Biochemist: The target is farnesol dehydrogenase isoform X2 from the melanogaster group, and its sequence as modelled is MDRWQNRVAVISGASSGIGAACARLLVGAGLQVVGLARRTDRLEQLRQSLPEEQRKRFHQHKCDVSQELQVDTAFEWIEKELGGIDVLINNAGIVLGGQLIDMPTKDINNILQTNLMGSIYCTKLAAGSMRRRQVAGHLIFVNSTAGMAGYKPDPADESLNAYTPSKLALTAVQEICRQELINQGSKIKTTRRQTRNNNETKNLKLSVNLPGYQQTF
The starting binder is a nanobody, numbered sequentially along its chain: EVQLVESGGGLVQPGGSLRLSCAASGFTFSLFNMAWFRQAPGKEREFVAESPVGFEIIYGASVVGRFTMSRDDSKNTVYLQMNSLRAEDTAVYYCAAIYFRGSDDYTTYWGQGTLVTVSS

Co-folded model of the target and the binder:
Amino acid sequence: MDRWQNRVAVISGASSGIGAACARLLVGAGLQVVGLARRTDRLEQLRQSLPEEQRKRFHQHKCDVSQELQVDTAFEWIEKELGGIDVLINNAGIVLGGQLIDMPTKDINNILQTNLMGSIYCTKLAAGSMRRRQVAGHLIFVNSTAGMAGYKPDPADESLNAYTPSKLALTAVQEICRQELINQGSKIKTTRRQTRNNNETKNLKLSVNLPGYQQTF
Amino acid sequence: EVQLVESGGGLVQPGGSLRLSCAASGFTFSLFNMAWFRQAPGKEREFVAESPVGFEIIYGASVVGRFTMSRDDSKNTVYLQMNSLRAEDTAVYYCAAIYFRGSDDYTTYWGQGTLVTVSS
Repeated sequence: MDRWQNRVAVISGASSGIGAACARLLVGAGLQVVGLARRTDRLEQLRQSLPEEQRKRFHQHKCDVSQELQVDTAFEWIEKELGGIDVLINNAGIVLGGQLIDMPTKDINNILQTNLMGSIYCTKLAAGSMRRRQVAGHLIFVNSTAGMAGYKPDPADESLNAYTPSKLALTAVQEICRQELINQGSKIKTTRRQTRNNNETKNLKLSVNLPGYQQTF
Repeated sequence: EVQLVESGGGLVQPGGSLRLSCAASGFTFSLFNMAWFRQAPGKEREFVAESPVGFEIIYGASVVGRFTMSRDDSKNTVYLQMNSLRAEDTAVYYCAAIYFRGSDDYTTYWGQGTLVTVSS
């Protein structure tokens, strides 16, 4: 994995199982990893799970991705301190309860602002950095619903409401980004990863296919 | 309501072993990450081990290789097998249950704790 040594990865929603697993894997492979999360308690827990020699490559940054100014601030820090971004893993997401037709519109907006706009904010800044630096970077979009499915004890009384639309929209965003980058002759890759969040899956598996590196989660 | 009850703490000699248990009730056990934390006197709470839903068990660097966590969903119970105990393992050990509503949206429920003292 020599190609990725000291390269920079940013993971939104790094507090979750998939996000946290990606962070540990990438730090172990020699990357500098920035974990973005609204709360830092689980980012510190992640750091404590790392061997001491790896901890200096894990950076905690409090960030609510639904807030563009906070995303700007985090990415400015990344540019200044780490020189830019080479891998983005869009993993941040939330679920709020309620039937779509009855729930407060503000909750629908919060879901869309976090799951969709938050990913767009991070993607624009990551792609901008990669293009300016002419690096063959990677934009990864994670579609995980594991936490959401377990939140609702009675599916008949709860709904996926705006969550599913937000993730379908993000699928379209990923494809548009892919097409735009190809048309521009860019070597930046985009990947969508679907985790299976149904009763038939005992262990969720996710592959991170970095050029010259393959690892399965 | 969520309840977590730890047991199995006590006094043990250095190099000895203990097995902690945490009985859980009031929630759908298989949907929660389950974890062990510890807090030594005058210290901040430290991560020990976690069994995430759908992922392999993760250990804190200070206990890896000596502690083994396991989880029995049929009994709503988690265990912590602690081997090769050292004086620095003396702490109150807490069971935790974590429910994720999203990558950054989660709630943590804590047990009352069980004291482990490693002393000759």
Structures and effects on binding alike come from computed interface predictions, not from experiment.

Biochemist: The first candidate carries E50R. E50 sits in the binder's CDR2, where it forms a salt bridge with the target's R42 and hydrogen-bonds to the target's Q45. Is E50R likely to strengthen binding?

Structural biologist: No, it probably weakens it, and by a large margin. The model settles on no reliable placement for the variant, so there are no new contacts to read. The likely reason is charge: arginine puts a positive group where a negative one had been paired with the positive R42. The starting design remains the incumbent.

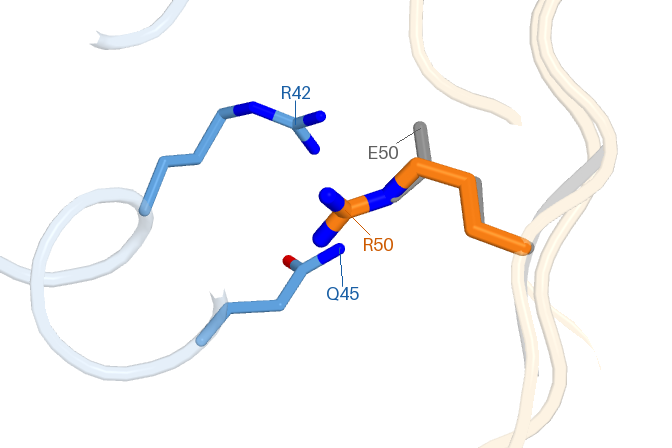
Close-up of E50R laid onto the earlier design's pose, old side chain gray, new one orange, with target residues R42 and Q45 in blue. The close-ups each come from a single predicted structure, whose polar contacts are dashed; some don't hold up in repeat predictions, and the text doesn't count them.

Biochemist: Next is I58V, also in CDR2. I58 packs against the target's R24. Any binding penalty from I58V?

Structural biologist: None; it's a predicted bonus, and a plain one. V58 still packs against R24. Valine keeps the branched, nonpolar character with slightly less bulk, which may simply fit better beside that arginine. The mutation is carried forward, so the incumbent now contains I58V.

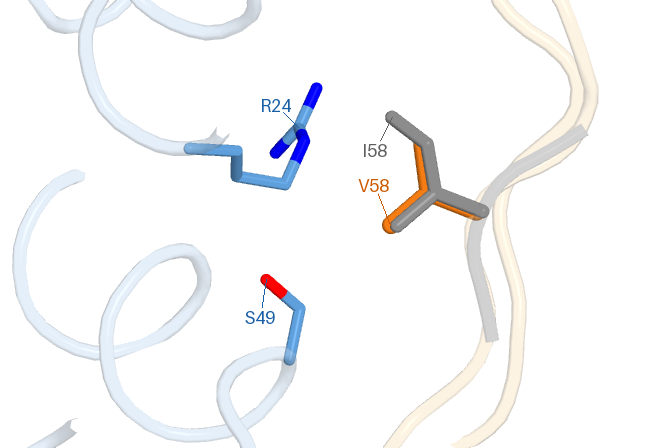
Close-up of I58V with target residues R24 and S49.

Biochemist: Now D104K, in CDR3. D104 packs on the target's A37 and R38. Its backbone hydrogen-bonds to R38, and its side chain hydrogen-bonds to R38's backbone. In the computational model, does D104K tighten or loosen the complex with the target?

Structural biologist: It loosens the complex, and the predicted loss is large. No dependable pose emerges, so the fate of those contacts is unknown. Lysine reverses the charge in a stretch of target that holds R38 and R39, and repulsion is a reasonable inference. The incumbent stays.

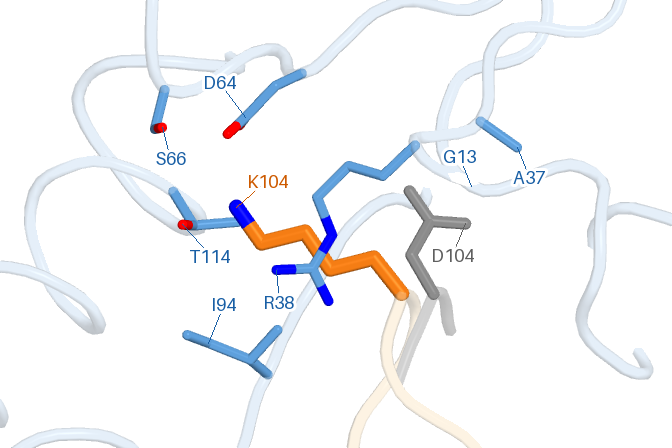
Close-up of D104K laid onto the earlier design's pose, with target residues including A37, R38 and I94.

Biochemist: G54A returns to CDR2. G54 only brushes the target's N198, N199, T201 and K202. Does the G54A variant represent an improvement in binding to the target?

Structural biologist: No, a predicted regression, of plain size. A54 grazes N203 instead. Glycine allows backbone shapes that other residues resist, so even one added methyl group may disturb this loop, though such light contacts can't prove it. The incumbent is unchanged.

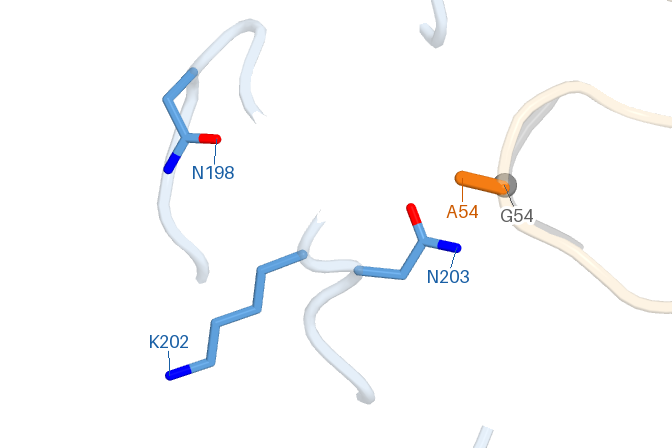
Close-up of G54A with target residues N198, K202 and N203.

Biochemist: Two positions along, E56H swaps a negative side chain for an aromatic, largely neutral one. E56 has no lasting contact with the target. Does predicted binding rise after E56H?

Structural biologist: No, it falls, and steeply. The model gives no trustworthy placement for the variant. Since E56 had no steady partner to lose, the contacts don't explain the result. The incumbent is kept.

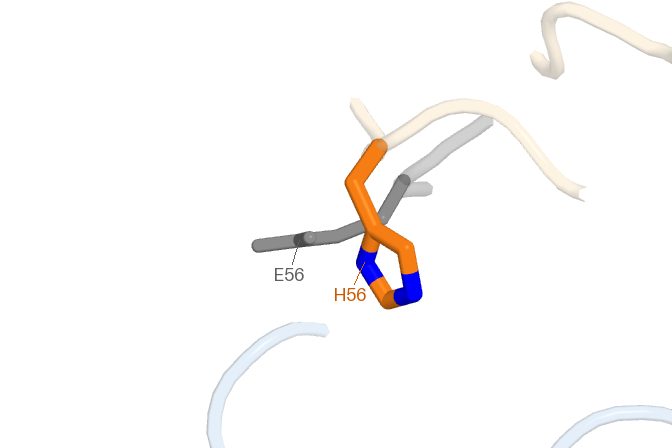
Close-up of E56H laid onto the earlier design's pose, with no target residue close enough to be drawn.

Biochemist: F100L is in CDR3. F100 packs on the target's S16 and R42. What is the predicted consequence of F100L for target engagement?

Structural biologist: Probably much weaker engagement. The pose is too uncertain to say what L100 touches. Leucine is nonpolar too, but it lacks the flat aromatic ring, so greasiness alone seems not to be enough here. The incumbent holds its place.

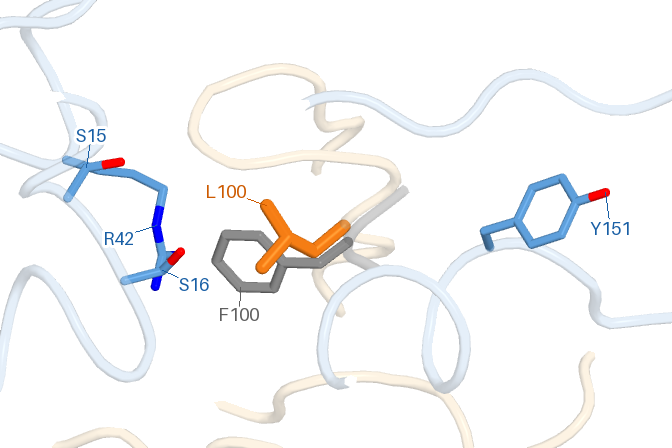
Close-up of F100L with target residues S15, S16, R42 and Y151.

Biochemist: L31M is in CDR1, where L31 packs on the target's G150. Is L31M likely to strengthen binding?

Structural biologist: No, it's probably neutral. M31 makes only marginal contact with G150. Both side chains are nonpolar and similar in size, which may be why the prediction hardly moves. With no gain, the mutation isn't adopted.

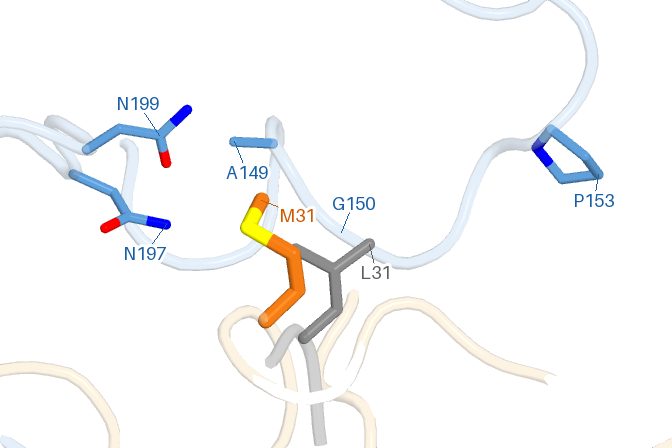
Close-up of L31M with target residues including A149, G150 and P153.

Biochemist: G54P puts proline where the incumbent has glycine, again lightly touching N198, N199, T201 and K202 of the target. Any binding penalty from G54P?

Structural biologist: Yes, a plain penalty is predicted, even though P54 now packs on K202 and L204. The added contact doesn't pay for itself. Proline is rigid, and alanine also scored worse here, so both results fit a loop that relies on glycine's freedom. The incumbent stands.

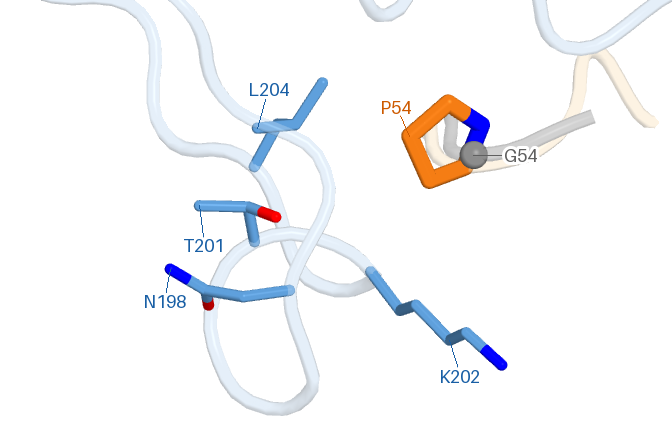
Close-up of G54P with target residues N198, T201, K202 and L204.

Biochemist: I98M is at the start of the CDR3 contact region. I98 comes only just within reach of the target's R42. In the computational model, does I98M tighten or loosen the complex?

Structural biologist: It loosens the complex, plainly though not drastically. M98 lightly touches both R42 and Q45, so contact is, if anything, slightly broader. The contacts therefore don't account for the loss. The incumbent remains.

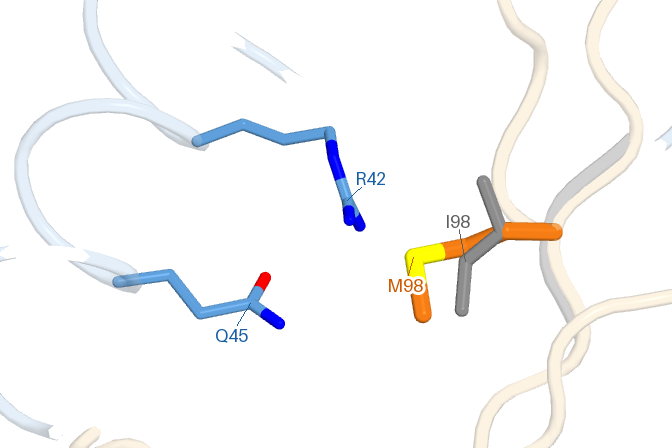
Close-up of I98M with target residues R42 and Q45.

Biochemist: R101G removes a long, positively charged side chain from CDR3. The contact listed for R101 is a hydrogen bond between its backbone and that of the target's V95. Does the R101G variant represent an improvement in binding to the target?

Structural biologist: No, a large regression is predicted. The bond to V95 survives, so its loss isn't the cause. Neighbours change instead: Y99 no longer packs on the target's Y151, nor S103 on G13, while F100 gains packing on S15 and D104 a backbone bond with G93. One inference is that the loop has shifted to a less favorable arrangement. The incumbent is retained.

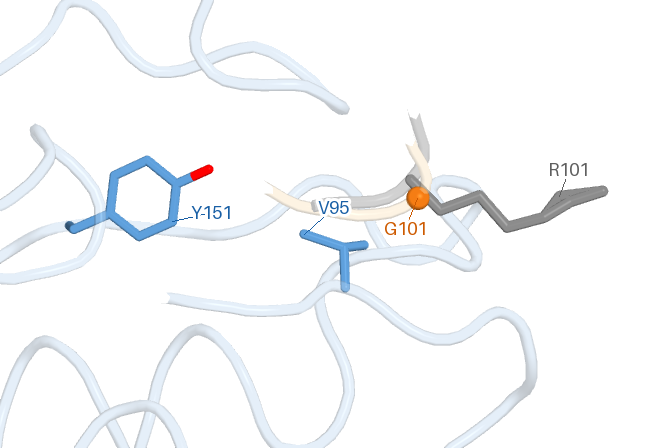
Close-up of R101G with target residues V95 and Y151.

Biochemist: S103Q lengthens a polar CDR3 side chain. S103 packs on the target's G13, pairs backbone to backbone with G93, and also bonds to G93's backbone through its side chain. Does predicted binding rise after S103Q?

Structural biologist: No, it stays flat. Q103 packs on G13, A92 and M148, hydrogen-bonds to S16 and keeps the backbone pairing with G93, but its side-chain bond to G93 is gone. Nearby, F100 gains a backbone bond with A149 and D104 a bond to S15. Gains and losses may roughly cancel. The incumbent doesn't change.

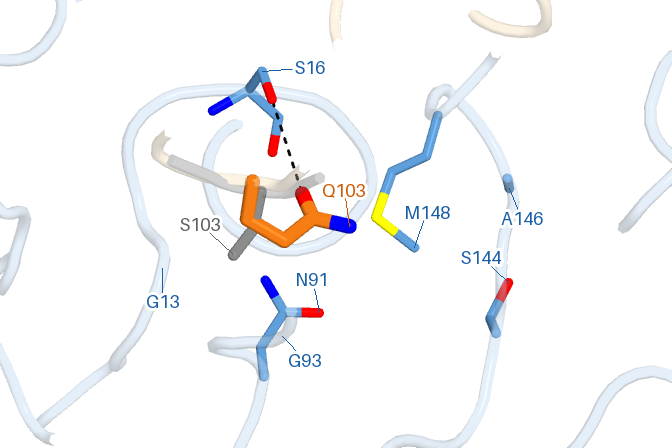
Close-up of S103Q with target residues including G13, S16, G93 and M148.

Biochemist: R101Y trades the same arginine for an aromatic residue. Again, the incumbent's contact is the backbone pairing with V95 of the target. What is the predicted consequence of R101Y for target engagement?

Structural biologist: Probably weaker engagement, by a plain margin. The V95 pairing persists once more. S103 gains packing on A92, D104 a bond to S15 and Y106 a bond to R39, but D104 loses its backbone bond to R38 and its packing there. Glycine and tyrosine both remove arginine's charge, which may matter, though no contact shows how. The incumbent is kept.

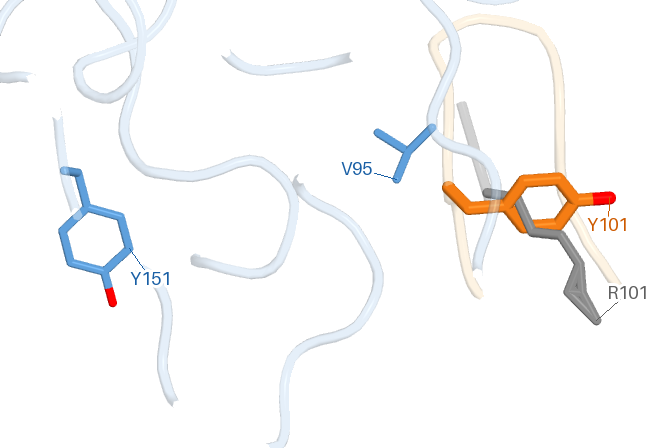
Close-up of R101Y with target residues V95 and Y151.

Biochemist: F100W keeps an aromatic ring but makes it larger. F100 packs on the target's S16 and R42. Is F100W likely to strengthen binding?

Structural biologist: No, it probably weakens it severely. No pose is reliable enough to describe W100's contacts. Leucine lacked the ring and tryptophan is bulkier, so the inference covering both is that this spot suits an aromatic group of phenylalanine's size. The incumbent stays in place.

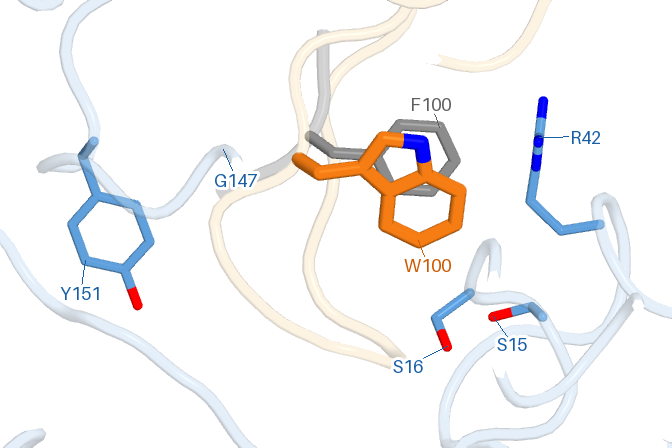
Close-up of F100W with target residues including S15, S16, R42 and Y151.

Biochemist: I98E puts a negative charge near the target's R42, which I98 only skims. Any binding penalty from I98E?

Structural biologist: Yes, a large predicted penalty. An attraction to R42 might have been hoped for, but the model offers no credible pose to show one. A charged group replacing a nonpolar one may be costly here, but the contacts can't confirm it. The incumbent is unaltered.

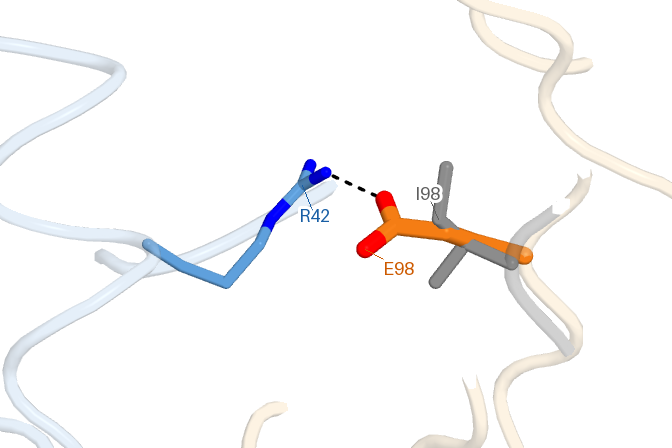
Close-up of I98E with target residue R42.

Biochemist: S103T adds a methyl group and keeps the hydroxyl. S103 packs on G13 of the target and bonds to G93 through both backbone and side chain. In the computational model, does S103T tighten or loosen the complex?

Structural biologist: Neither; the modelled complex is about as strong as before. T103 keeps all of those contacts, adds packing on N91 and A92, and gains a backbone hydrogen bond to S16. Threonine's similar chemistry fits the lack of change, yet the extra contacts bring no predicted benefit. The incumbent carries on.

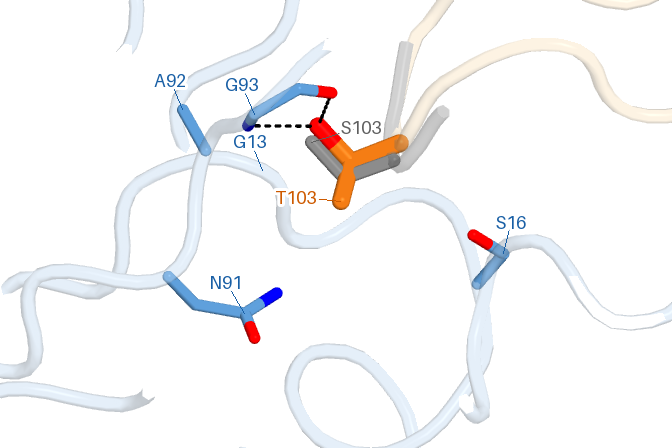
Close-up of S103T with target residues G13, S16, N91, A92 and G93.

Biochemist: F55G strips a large aromatic side chain from CDR2. F55 packs on the target's G17, I18, A21 and T201. Does the F55G variant represent an improvement in binding to the target?

Structural biologist: Yes, a plain improvement is predicted. G55 merely grazes T201, so most of the packing disappears. The contacts alone would suggest the opposite, and they don't explain the gain. F55G is carried forward, and the incumbent now holds both I58V and F55G.

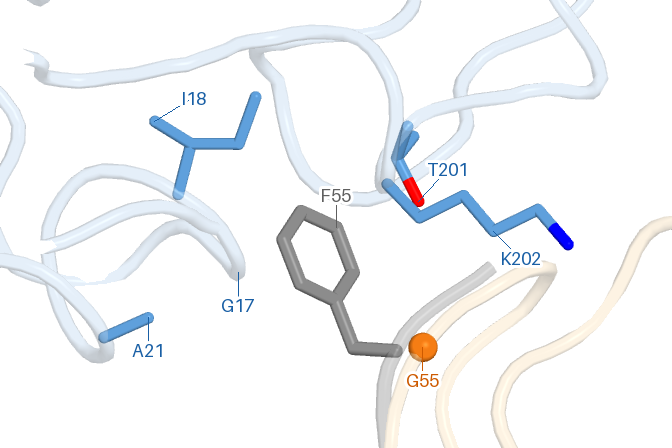
Close-up of F55G with target residues G17, I18, A21, T201 and K202.

Biochemist: I98F places an aromatic ring in CDR3 where isoleucine has only slight contact with the target's R42. Does predicted binding rise after I98F?

Structural biologist: No, it falls sharply. The variant has no pose worth interpreting. Methionine, glutamate and phenylalanine all do worse than isoleucine here, so the site seems particular about shape, but its faint contact with R42 doesn't reveal why. The incumbent is unchanged.

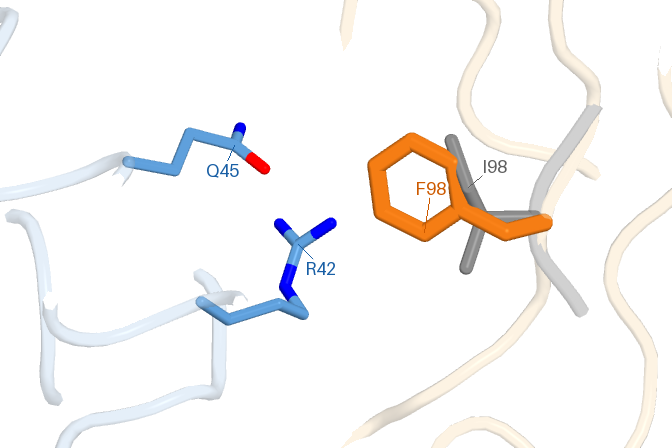
Close-up of I98F laid onto the earlier design's pose, with target residues R42 and Q45.

Biochemist: D104S swaps the aspartate for a small, uncharged polar residue. D104 packs on the target's A37 and R38, with hydrogen bonds to R38 from its backbone and its side chain. What is the predicted consequence of D104S for target engagement?

Structural biologist: Probably weaker engagement, to a plain degree. S104 abandons R38 and bonds to G93 instead, through backbone and side chain. V53 gains packing on T201 and R101 on V95, while Y99 loses Y151 and S103 loses G13. Lysine and serine both lack aspartate's negative charge, which plausibly suits this arginine-bearing stretch. The incumbent stays.

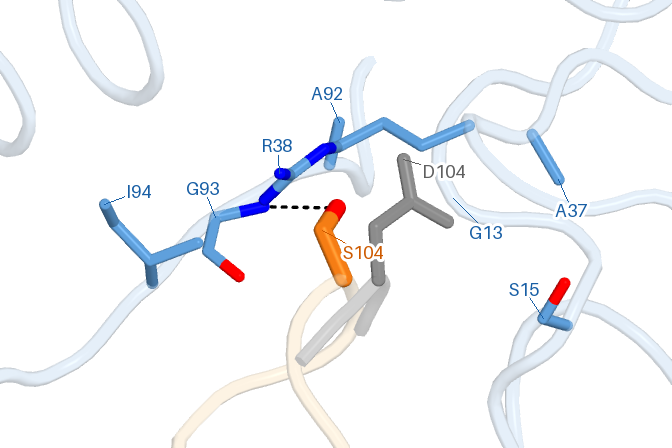
Close-up of D104S with target residues including G13, R38, G93 and I94.

Biochemist: Which candidate is best overall, then?

Structural biologist: The one combining I58V and F55G. It is predicted to bind far better than the starting design, with moderate confidence in its modelled interface. Its sequence is EVQLVESGGGLVQPGGSLRLSCAASGFTFSLFNMAWFRQAPGKEREFVAESPVGGEIVYGASVVGRFTMSRDDSKNTVYLQMNSLRAEDTAVYYCAAIYFRGSDDYTTYWGQGTLVTVSS

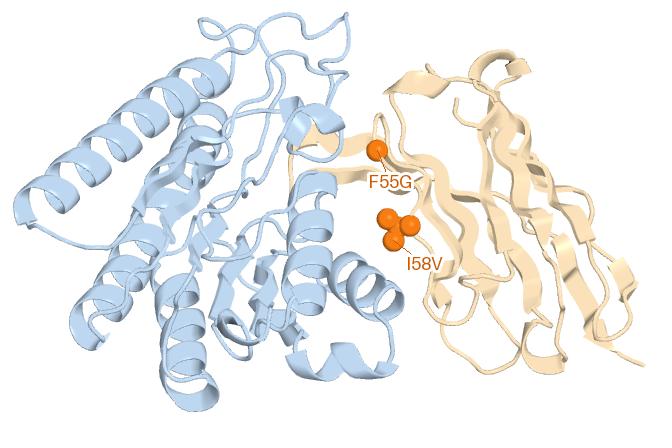
The whole final complex, target pale blue and binder pale orange, with the side chains that differ from the start as orange spheres.

Biochemist: What does this target want from a binder?

Structural biologist: The predictions favor a negative side chain at 50, facing the target's R42, and another at 104, beside R38; positive replacements fare very badly at both. They favor phenylalanine at 100, rather than leucine or tryptophan, and isoleucine at 98, though the reason there is unclear. Arginine at 101 beats glycine and tyrosine, even though its backbone bond to V95 survives either change.

In CDR2, they favor glycine at 54, valine over isoleucine at 58 against R24, and glycine over phenylalanine at 55, so more packing isn't always better. E56 is best left alone, despite having no steady contact. Positions 31 and 103 tolerate the similar residues tried.

Y106, which contacts R39, D41 and R42, and the framework residues F37, F47 and A61, which meet Q45 and Q48, also contribute to the modelled interface. No replacement was tried at any of them, so their importance is still an inference.